Scientist: We have an antibody Fv against a NUDIX hydrolase from Eubacteriales.

The target is: MLKLSFYELNTIDDNKLDFAVIACRYNKKWIYVKHKKRNTWEIPGGHKETNENIDTAAKRELYEETGAKKFDLYPICIYSVDRENDKSYGQLYYADVYCFGNLPDYEIEKIKLFDSIPSNLTYPLIQPTLLEKVKQFGVIK

The starting design is: VH: QVQLVQSGAEVKKPGASVKVSCKASGYTDTLYYMNWVRQAPGQGLEWMGEILFLIGVTYYDEKFQGRVTMTRDTSISTAYMELSRLRSDDTAVYYCARGSVSPPAAFAYWGQGTTVTVSS VL: DIQMTQSPSFLSASVGDRVTITCRASQSIDDLLAWYQQKPEKAPKRLIYKASILASGVPSRFSGSGSGTEFTLTISSLQPEDFATYYCQQGLGDTYTFGQGTKLEIK

Structure prediction before any mutation:
Amino acid sequence: MLKLSFYELNTIDDNKLDFAVIACRYNKKWIYVKHKKRNTWEIPGGHKETNENIDTAAKRELYEETGAKKFDLYPICIYSVDRENDKSYGQLYYADVYCFGNLPDYEIEKIKLFDSIPSNLTYPLIQPTLLEKVKQFGVIK
Amino acid sequence: QVQLVQSGAEVKKPGASVKVSCKASGYTDTLYYMNWVRQAPGQGLEWMGEILFLIGVTYYDEKFQGRVTMTRDTSISTAYMELSRLRSDDTAVYYCARGSVSPPAAFAYWGQGTTVTVSS
Amino acid sequence: DIQMTQSPSFLSASVGDRVTITCRASQSIDDLLAWYQQKPEKAPKRLIYKASILASGVPSRFSGSGSGTEFTLTISSLQPEDFATYYCQQGLGDTYTFGQGTKLEIK
């Protein structure tokens, strides 16, 4: 059974944070990414690398998954995903993207812009709640 | 505090190549763009291109595409700019300048400049 | 490519004067504009970024304003150390473009 919990920023040590997730917009539309081996949409994000803090991971993952070159980045909250005997922590961000370079040839097939959350999500039990947290935070213009 | 120290002045003949180094020091974020900007005598600033230091991806101004190569060595925190097939109008001071990904804060840190003189 | 035009190209003023330098972009660059000061034989020094944010260590007599295509740098009361060349720079997109510069000299 999946359980989603939320925490204030800086209440979980950086070394315990597993991944960053970045809800981001360009020209007032939401950016979603499609993994080359999937048929679903997801919010950009990925795992922290060795000797990397979570903010650096968020910036790197946003570049790697979307090609974003320049953006404003706002940390929102920490969340945990509990699955039976597995618990992981993510840090949620919002980004306003100003421009893109070429999409890096990694694991993402393409990006797409949506007016609202797409219906075919990779993580349908998690991502809608994360987007709502971002909207509640009040950084969207 | 971040400091950028460039290699020394160069005198070159037309047709040669020059490679300028830029060593970064100081405690800072590792995800940044190193930019190269030149300034001919009595002229303004001209952007040449950039390299995303951690990853190595490059973006060049079209004027220099095919003549410029930007590289880096992460183990010694050093970026390089090489300009080939030099002409007399490549005579300039070449600066490295560090740009940020987020926020887009322009070039906060500049090297001291490297004078390259191209003469026959 | 985005062209940046500064005006004036040359400005003569006295210590204590208020001066304004303007910069026009050929298309909207949002607020992604920076201002630099350059003295002879020296690297440029960043004064302002994102149109209006004062860089660390820059005196408060410097201010920037504007968005879209029209931008200004204002020095509220010139000091002797402010006589230099000033450049604007756009940072939207794949490239950076500098204005041609404004040389500020003592009257």

How does it sit?

Colleague: Every structure and outcome here is a computed prediction, not a laboratory measurement. Numbering is sequential along each chain, with no antibody scheme. Binder residues carry VH or VL, and the rest are the target's.

VH Leu31, Leu52 and Ile55 lie against a target helix bearing Lys59, Arg60 and Tyr63. The third VH loop hydrogen-bonds to a strand's backbone around Phe71. On that strand, Lys69 pairs with VH Glu50 and Asp72 with VL Lys50, while the VL loops gather around Lys70 and Tyr98.

Scientist: VH Ser102 rests on Phe71 and hydrogen-bonds to the backbone of Phe71 and Leu73. If we introduce VH Ser102 to Asp, should we expect improvement?

Colleague: No, expect a decline. No reliable pose emerges, but a larger, charged group probably suits this backbone site less well than a hydroxyl.

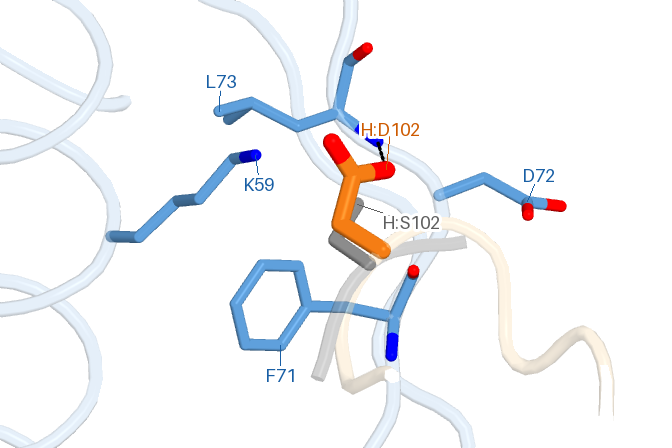
VH Ser102 to Asp, with the old side chain gray, the new one orange, and target Lys59, Phe71, Asp72 and Leu73 blue. In every panel, a dashed line is a polar contact in that particular model; a bond that most other predictions lack is treated as absent in the text.

Scientist: VH Val101 lies against Phe71, their backbones hydrogen-bonded, and VL Asp30 grazes Tyr98. Does VH Val101 to Leu with VL Asp30 to Arg improve binding?

Colleague: Yes, an improvement is predicted, and this becomes the working design. VH Leu101 keeps those contacts and reaches Tyr63, while VL Arg30 lies on Tyr98 and forms a salt bridge with Asp96. Elsewhere, VH Tyr33 gains a bond to the Lys69 backbone and VH Glu50 loses its salt bridge. Longer hydrophobic reach and the new charge pair may both help, but their shares can't be separated.

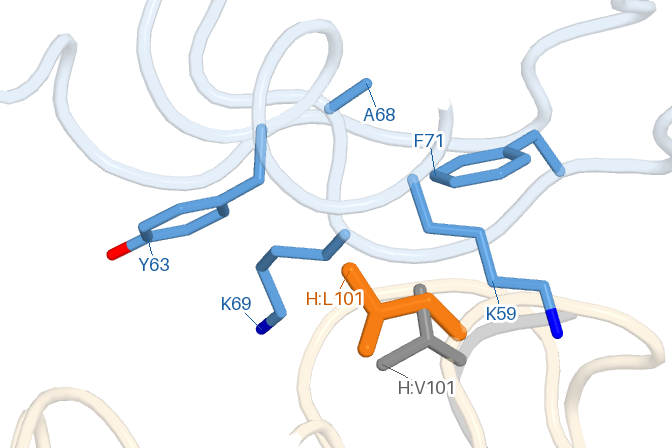
VH Val101 to Leu, beside target Tyr63, Lys69 and Phe71.

Scientist: VH Leu54 has no lasting contact, VL Leu92 leans on Tyr98, and VL Asp94 pairs with Lys69. Would you keep or drop a variant with VH Leu54 to Tyr, VL Leu92 to Tyr and VL Asp94 to Thr?

Colleague: Keep it; predicted binding improves, so all three join the working design. VH Tyr54 meets Arg60 and hydrogen-bonds to Glu64. VL Tyr92 only brushes Lys70 and Tyr98, and VL Thr94 rests against Lys69, which regains its salt bridge with VH Glu50. The added hold on the helix is a plausible contributor, though no replacement is isolated.

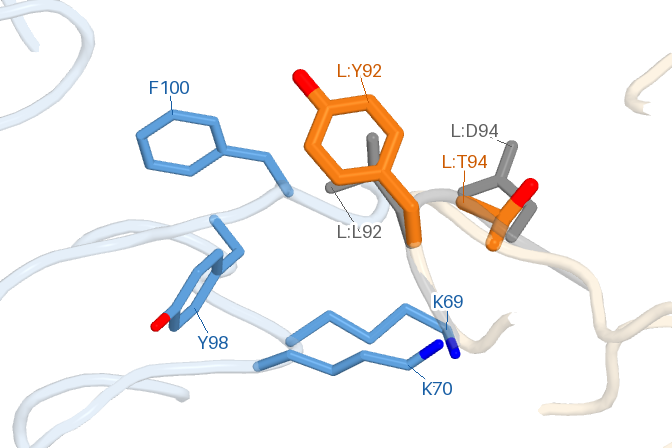
VL Asp94 to Thr and VL Leu92 to Tyr, near target Lys69, Lys70 and Tyr98.

Scientist: VH Pro104 sits against Lys70 and Tyr98. After VH Pro104 to Leu, how well does the Fv bind?

Colleague: Probably less well, by the prediction. Leucine keeps those neighbours and adds Phe71, but VH Ser102 loses its packing against Lys59, and VL Asp31 its hydrogen bond to Tyr98. Proline may hold the loop in a shape that the surrounding contacts need.

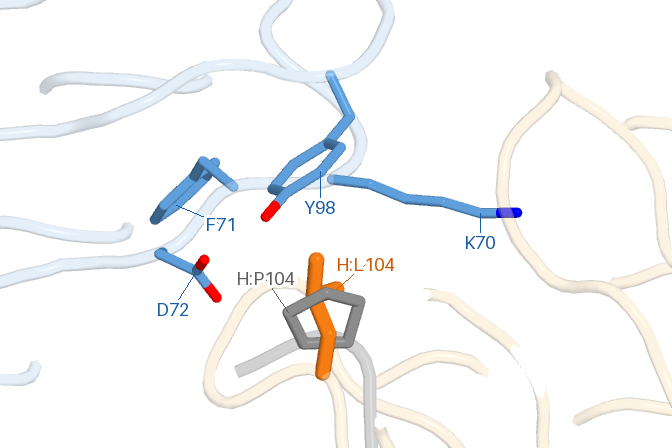
VH Pro104 to Leu, among target Lys70, Phe71 and Tyr98.

Scientist: VH Pro103 only skims Phe71 and Asp72. Is binding lower or higher after VH Pro103 to Leu?

Colleague: It is predicted to be much lower, with no dependable pose. Since this proline touches so little, I infer that it matters for loop shape, or that leucine lacks room.

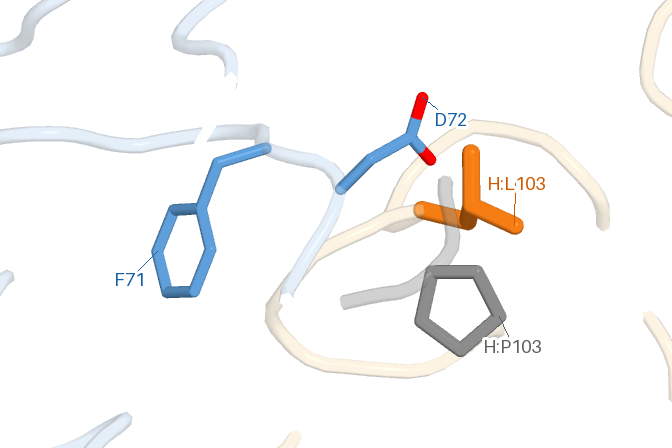
VH Pro103 to Leu, overlaid on the working design's pose beside target Phe71 and Asp72.

Scientist: In the working design, VH Ser102 hydrogen-bonds with Lys59 as well as the Phe71 and Leu73 backbone. Is VH Ser102 to Asp worth it in this setting?

Colleague: Probably not; binding is predicted to fall. The aspartate forms a salt bridge with Lys59 and keeps the Leu73 bond, but loses the Phe71 bond and sits close to Asp72. VL Asp31 also loses its bond to Tyr98. Repulsion and lost hydrogen bonds seem to outweigh the new charge pair.

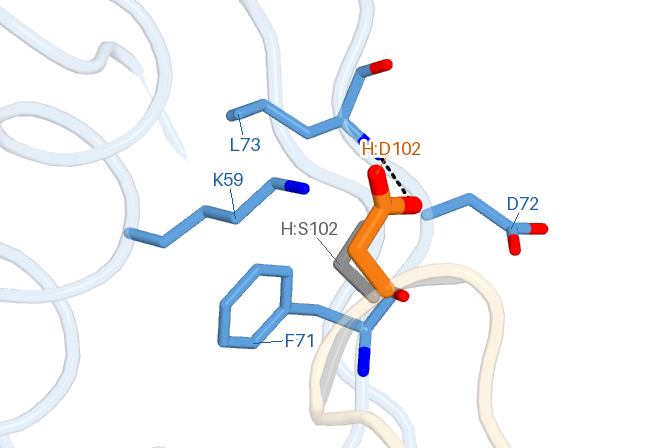
VH Ser102 to Asp, amid target Lys59, Phe71, Asp72 and Leu73.

Scientist: VH Ser102 holds the strand, VH Pro104 meets Lys70 and Tyr98, and the VL Gly91 backbone bonds to Lys70. Should we expect improvement from combining VH Ser102 to Asp, VH Pro104 to Leu and VL Gly91 to Val?

Colleague: No, expect a steep decline. The Fv can't be placed with confidence. Both VH replacements are unfavorable alone, so the valine's share is unknown.

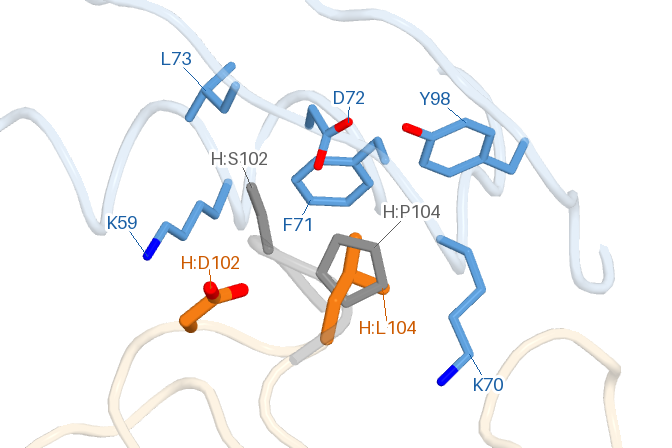
VH Pro104 to Leu and VH Ser102 to Asp, with target Lys59, Lys70, Phe71 and Tyr98.

Scientist: Does VH Pro103 to Leu, at the fringe of Phe71 and Asp72, improve binding when paired with VL Gly91 to Val, at the backbone contact with Lys70?

Colleague: No, a large regression is predicted, and the pose is uncertain. The proline replacement could explain this by itself, although valine might also crowd Lys70.

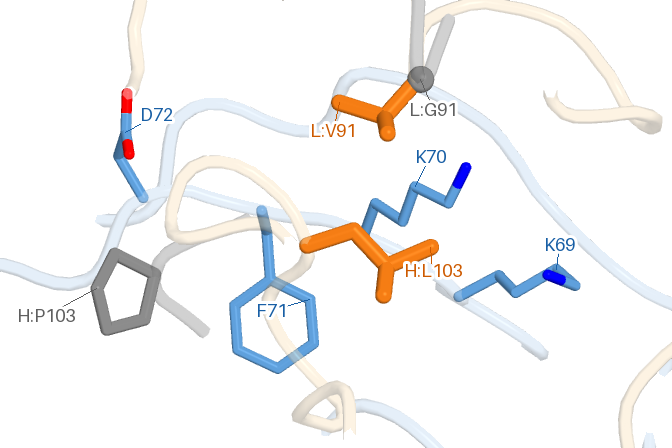
VH Pro103 to Leu and VL Gly91 to Val, overlaid on the working design's pose along target Lys69 through Asp72.

Scientist: VH Val57 lightly touches Tyr63. Would you keep VH Val57 to Ala together with VH Ser102 to Asp and VH Pro104 to Leu, at their strand contacts?

Colleague: Drop it; predicted binding suffers badly, and no trustworthy pose remains. The shared loop replacements are the likely cause, which leaves the alanine's effect unresolved.

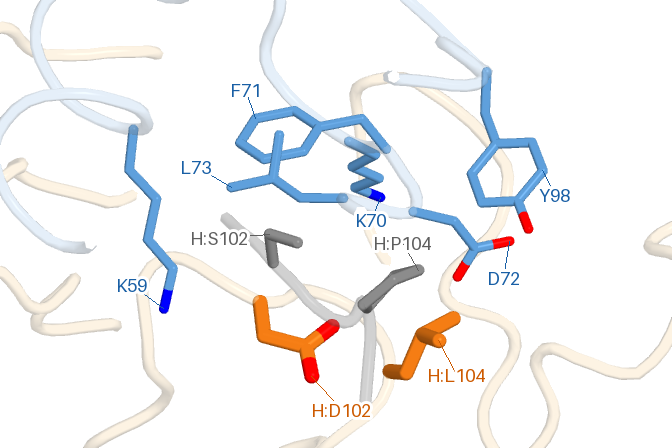
VH Pro104 to Leu and VH Ser102 to Asp, facing target Lys59, Lys70 through Leu73, and Tyr98.

Scientist: VH Ile55 rests on Tyr63, VH Pro103 skims the strand, and VL Arg30 engages Asp96 and Tyr98. After VH Ile55 to His, VH Pro103 to Leu and VL Arg30 to Lys, how well does it bind?

Colleague: Far less well, the prediction says. There is no settled pose to read. Losing that proline may be enough, so this step says little about histidine.

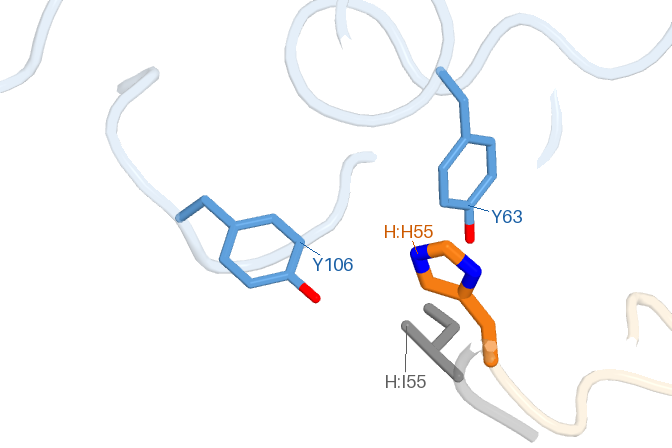
VH Ile55 to His, near target Tyr63 and Tyr106.

Scientist: VH Tyr54 contacts Arg60 and Glu64, VH Leu101 spans Tyr63 and Phe71, and VL Arg30 pairs with Asp96. Is binding lower or higher after VH Tyr54 to Val, VH Leu101 to Trp and VL Arg30 to Leu?

Colleague: Computed binding is much lower, without a convincing pose. Valine can't reproduce the hydrogen bond to Glu64, leucine can't form a salt bridge, and tryptophan may be too bulky. Any of these could contribute.

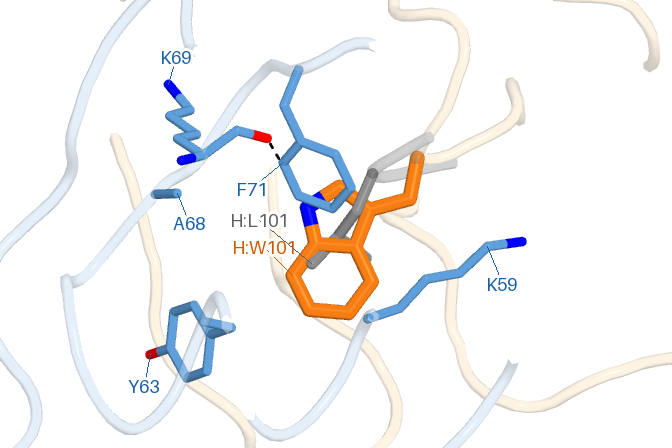
VH Leu101 to Trp, beside target Lys59, Tyr63 and Phe71.

Scientist: VL Lys50 forms a salt bridge with Asp72. Is VL Lys50 to Gly worth it?

Colleague: Probably not; weaker binding is expected. Glycine makes no lasting contact, and the hydrogen bonds from VH Tyr54 to Glu64 and VL Asp31 to Tyr98 also go. The charge pair may help seat the whole Fv.

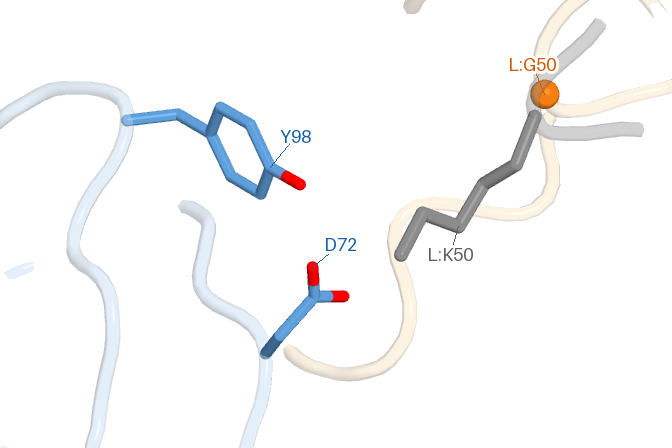
VL Lys50 to Gly, with target Asp72 and Tyr98.

Scientist: VH Ile55 lies against Tyr63. If we introduce VH Ile55 to Asp, should we expect improvement?

Colleague: Yes, improvement is expected, and it enters the working design. Aspartate stays against Tyr63 and adds a hydrogen bond to it. VH Tyr59 gains a bond to the Asn102 backbone, and VH Leu101 reaches Lys69 as VH Tyr33 eases off it. Tyrosine offers a hydroxyl as well as a ring, which probably rewards a polar partner here.

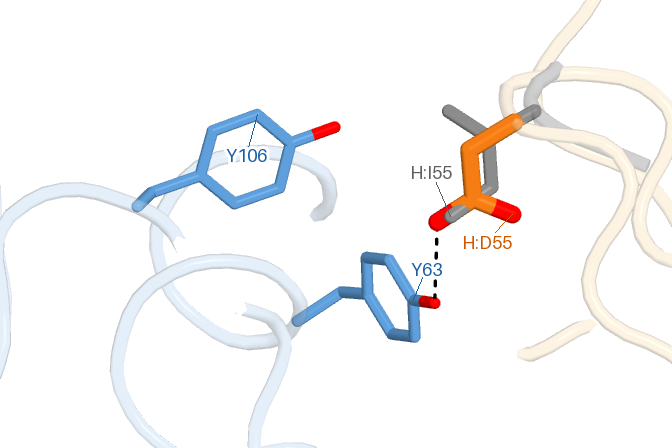
VH Ile55 to Asp, near target Tyr63 and Tyr106.

Scientist: VH Tyr33 now just grazes Lys69, while VL Arg30 holds Asp96 and Tyr98. Is VH Tyr33 to Glu with VL Arg30 to Lys an improvement?

Colleague: No, a regression is predicted. VH Glu33 gains a salt bridge with Lys69, but VL Lys30 loses Asp96 and only brushes Asn27 and Tyr98. VH Tyr59 also slips off Gly101. Lysine may lack arginine's reach and flat packing surface, though the glutamate could share the blame.

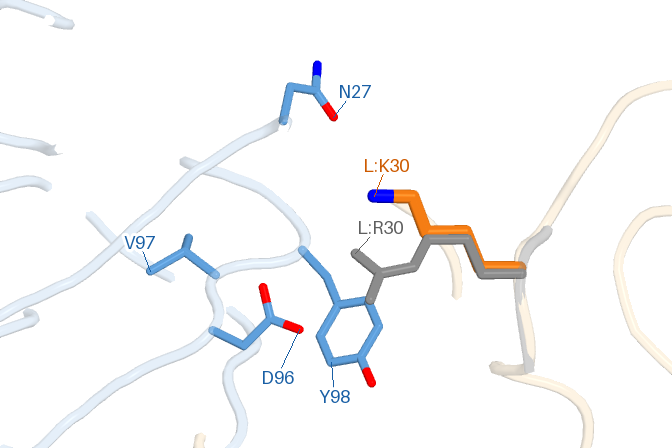
VL Arg30 to Lys, among target Asn27, Asp96 and Tyr98.

Scientist: VH Asp29 skims Thr56, VL Asp31 hydrogen-bonds to Tyr98, and VL Tyr92 brushes Lys70, Tyr98 and Cys99. Would you keep VH Asp29 to Lys, VL Asp31 to Asn and VL Tyr92 to Met together?

Colleague: Either way; predicted binding hardly shifts, so the working design stands. VL Asn31 preserves the hydrogen bond and the other two remain peripheral, which may explain the tolerance, although VH Tyr59 loses its packing against Gly101.

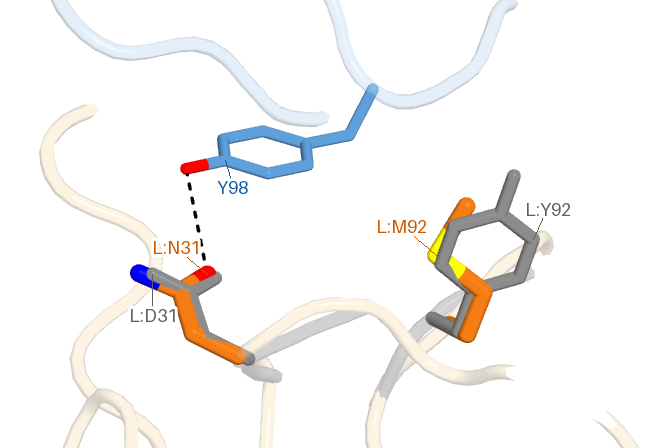
VL Tyr92 to Met and VL Asp31 to Asn, around target Tyr98.

Scientist: Which design comes out best overall?

Colleague: The one carrying VH Tyr54, Asp55 and Leu101 with VL Arg30, Tyr92 and Thr94. It is predicted to bind far better than the start, with a confidently modelled interface.

Its sequence is: VH: QVQLVQSGAEVKKPGASVKVSCKASGYTDTLYYMNWVRQAPGQGLEWMGEILFYDGVTYYDEKFQGRVTMTRDTSISTAYMELSRLRSDDTAVYYCARGSLSPPAAFAYWGQGTTVTVSS VL: DIQMTQSPSFLSASVGDRVTITCRASQSIRDLLAWYQQKPEKAPKRLIYKASILASGVPSRFSGSGSGTEFTLTISSLQPEDFATYYCQQGYGTTYTFGQGTKLEIK

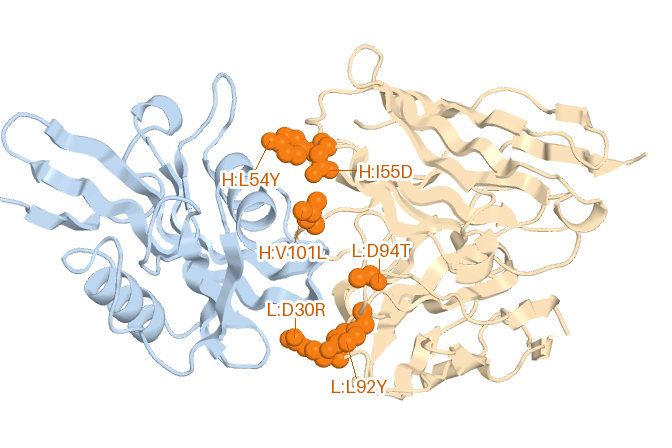
The whole final complex, with the target pale blue, the binder pale orange, and side chains that differ from the start as orange spheres.

Scientist: So what does this target want from a binder?

Colleague: Along the strand, the predictions favor a medium hydrophobic side chain like VH Leu101, the small hydroxyl of VH Ser102, and the rigid VH Pro103 and Pro104. They favor complementary charges, with VH Glu50 at Lys69, VL Lys50 at Asp72 and VL Arg30 at Asp96, while the VL Gly91 and Gly93 backbones hold Lys70. On the helix they favor side chains that both pack and hydrogen-bond, as VH Tyr54 does with Glu64 and VH Asp55 with Tyr63. Of the retained replacements, only VH Asp55 is assessed alone.

They argue against leucine at either of those prolines, aspartate in place of VH Ser102 beside Asp72, and stripping away VL Lys50. Even a lightly touching residue may matter for loop shape, and a new salt bridge doesn't guarantee a predicted gain.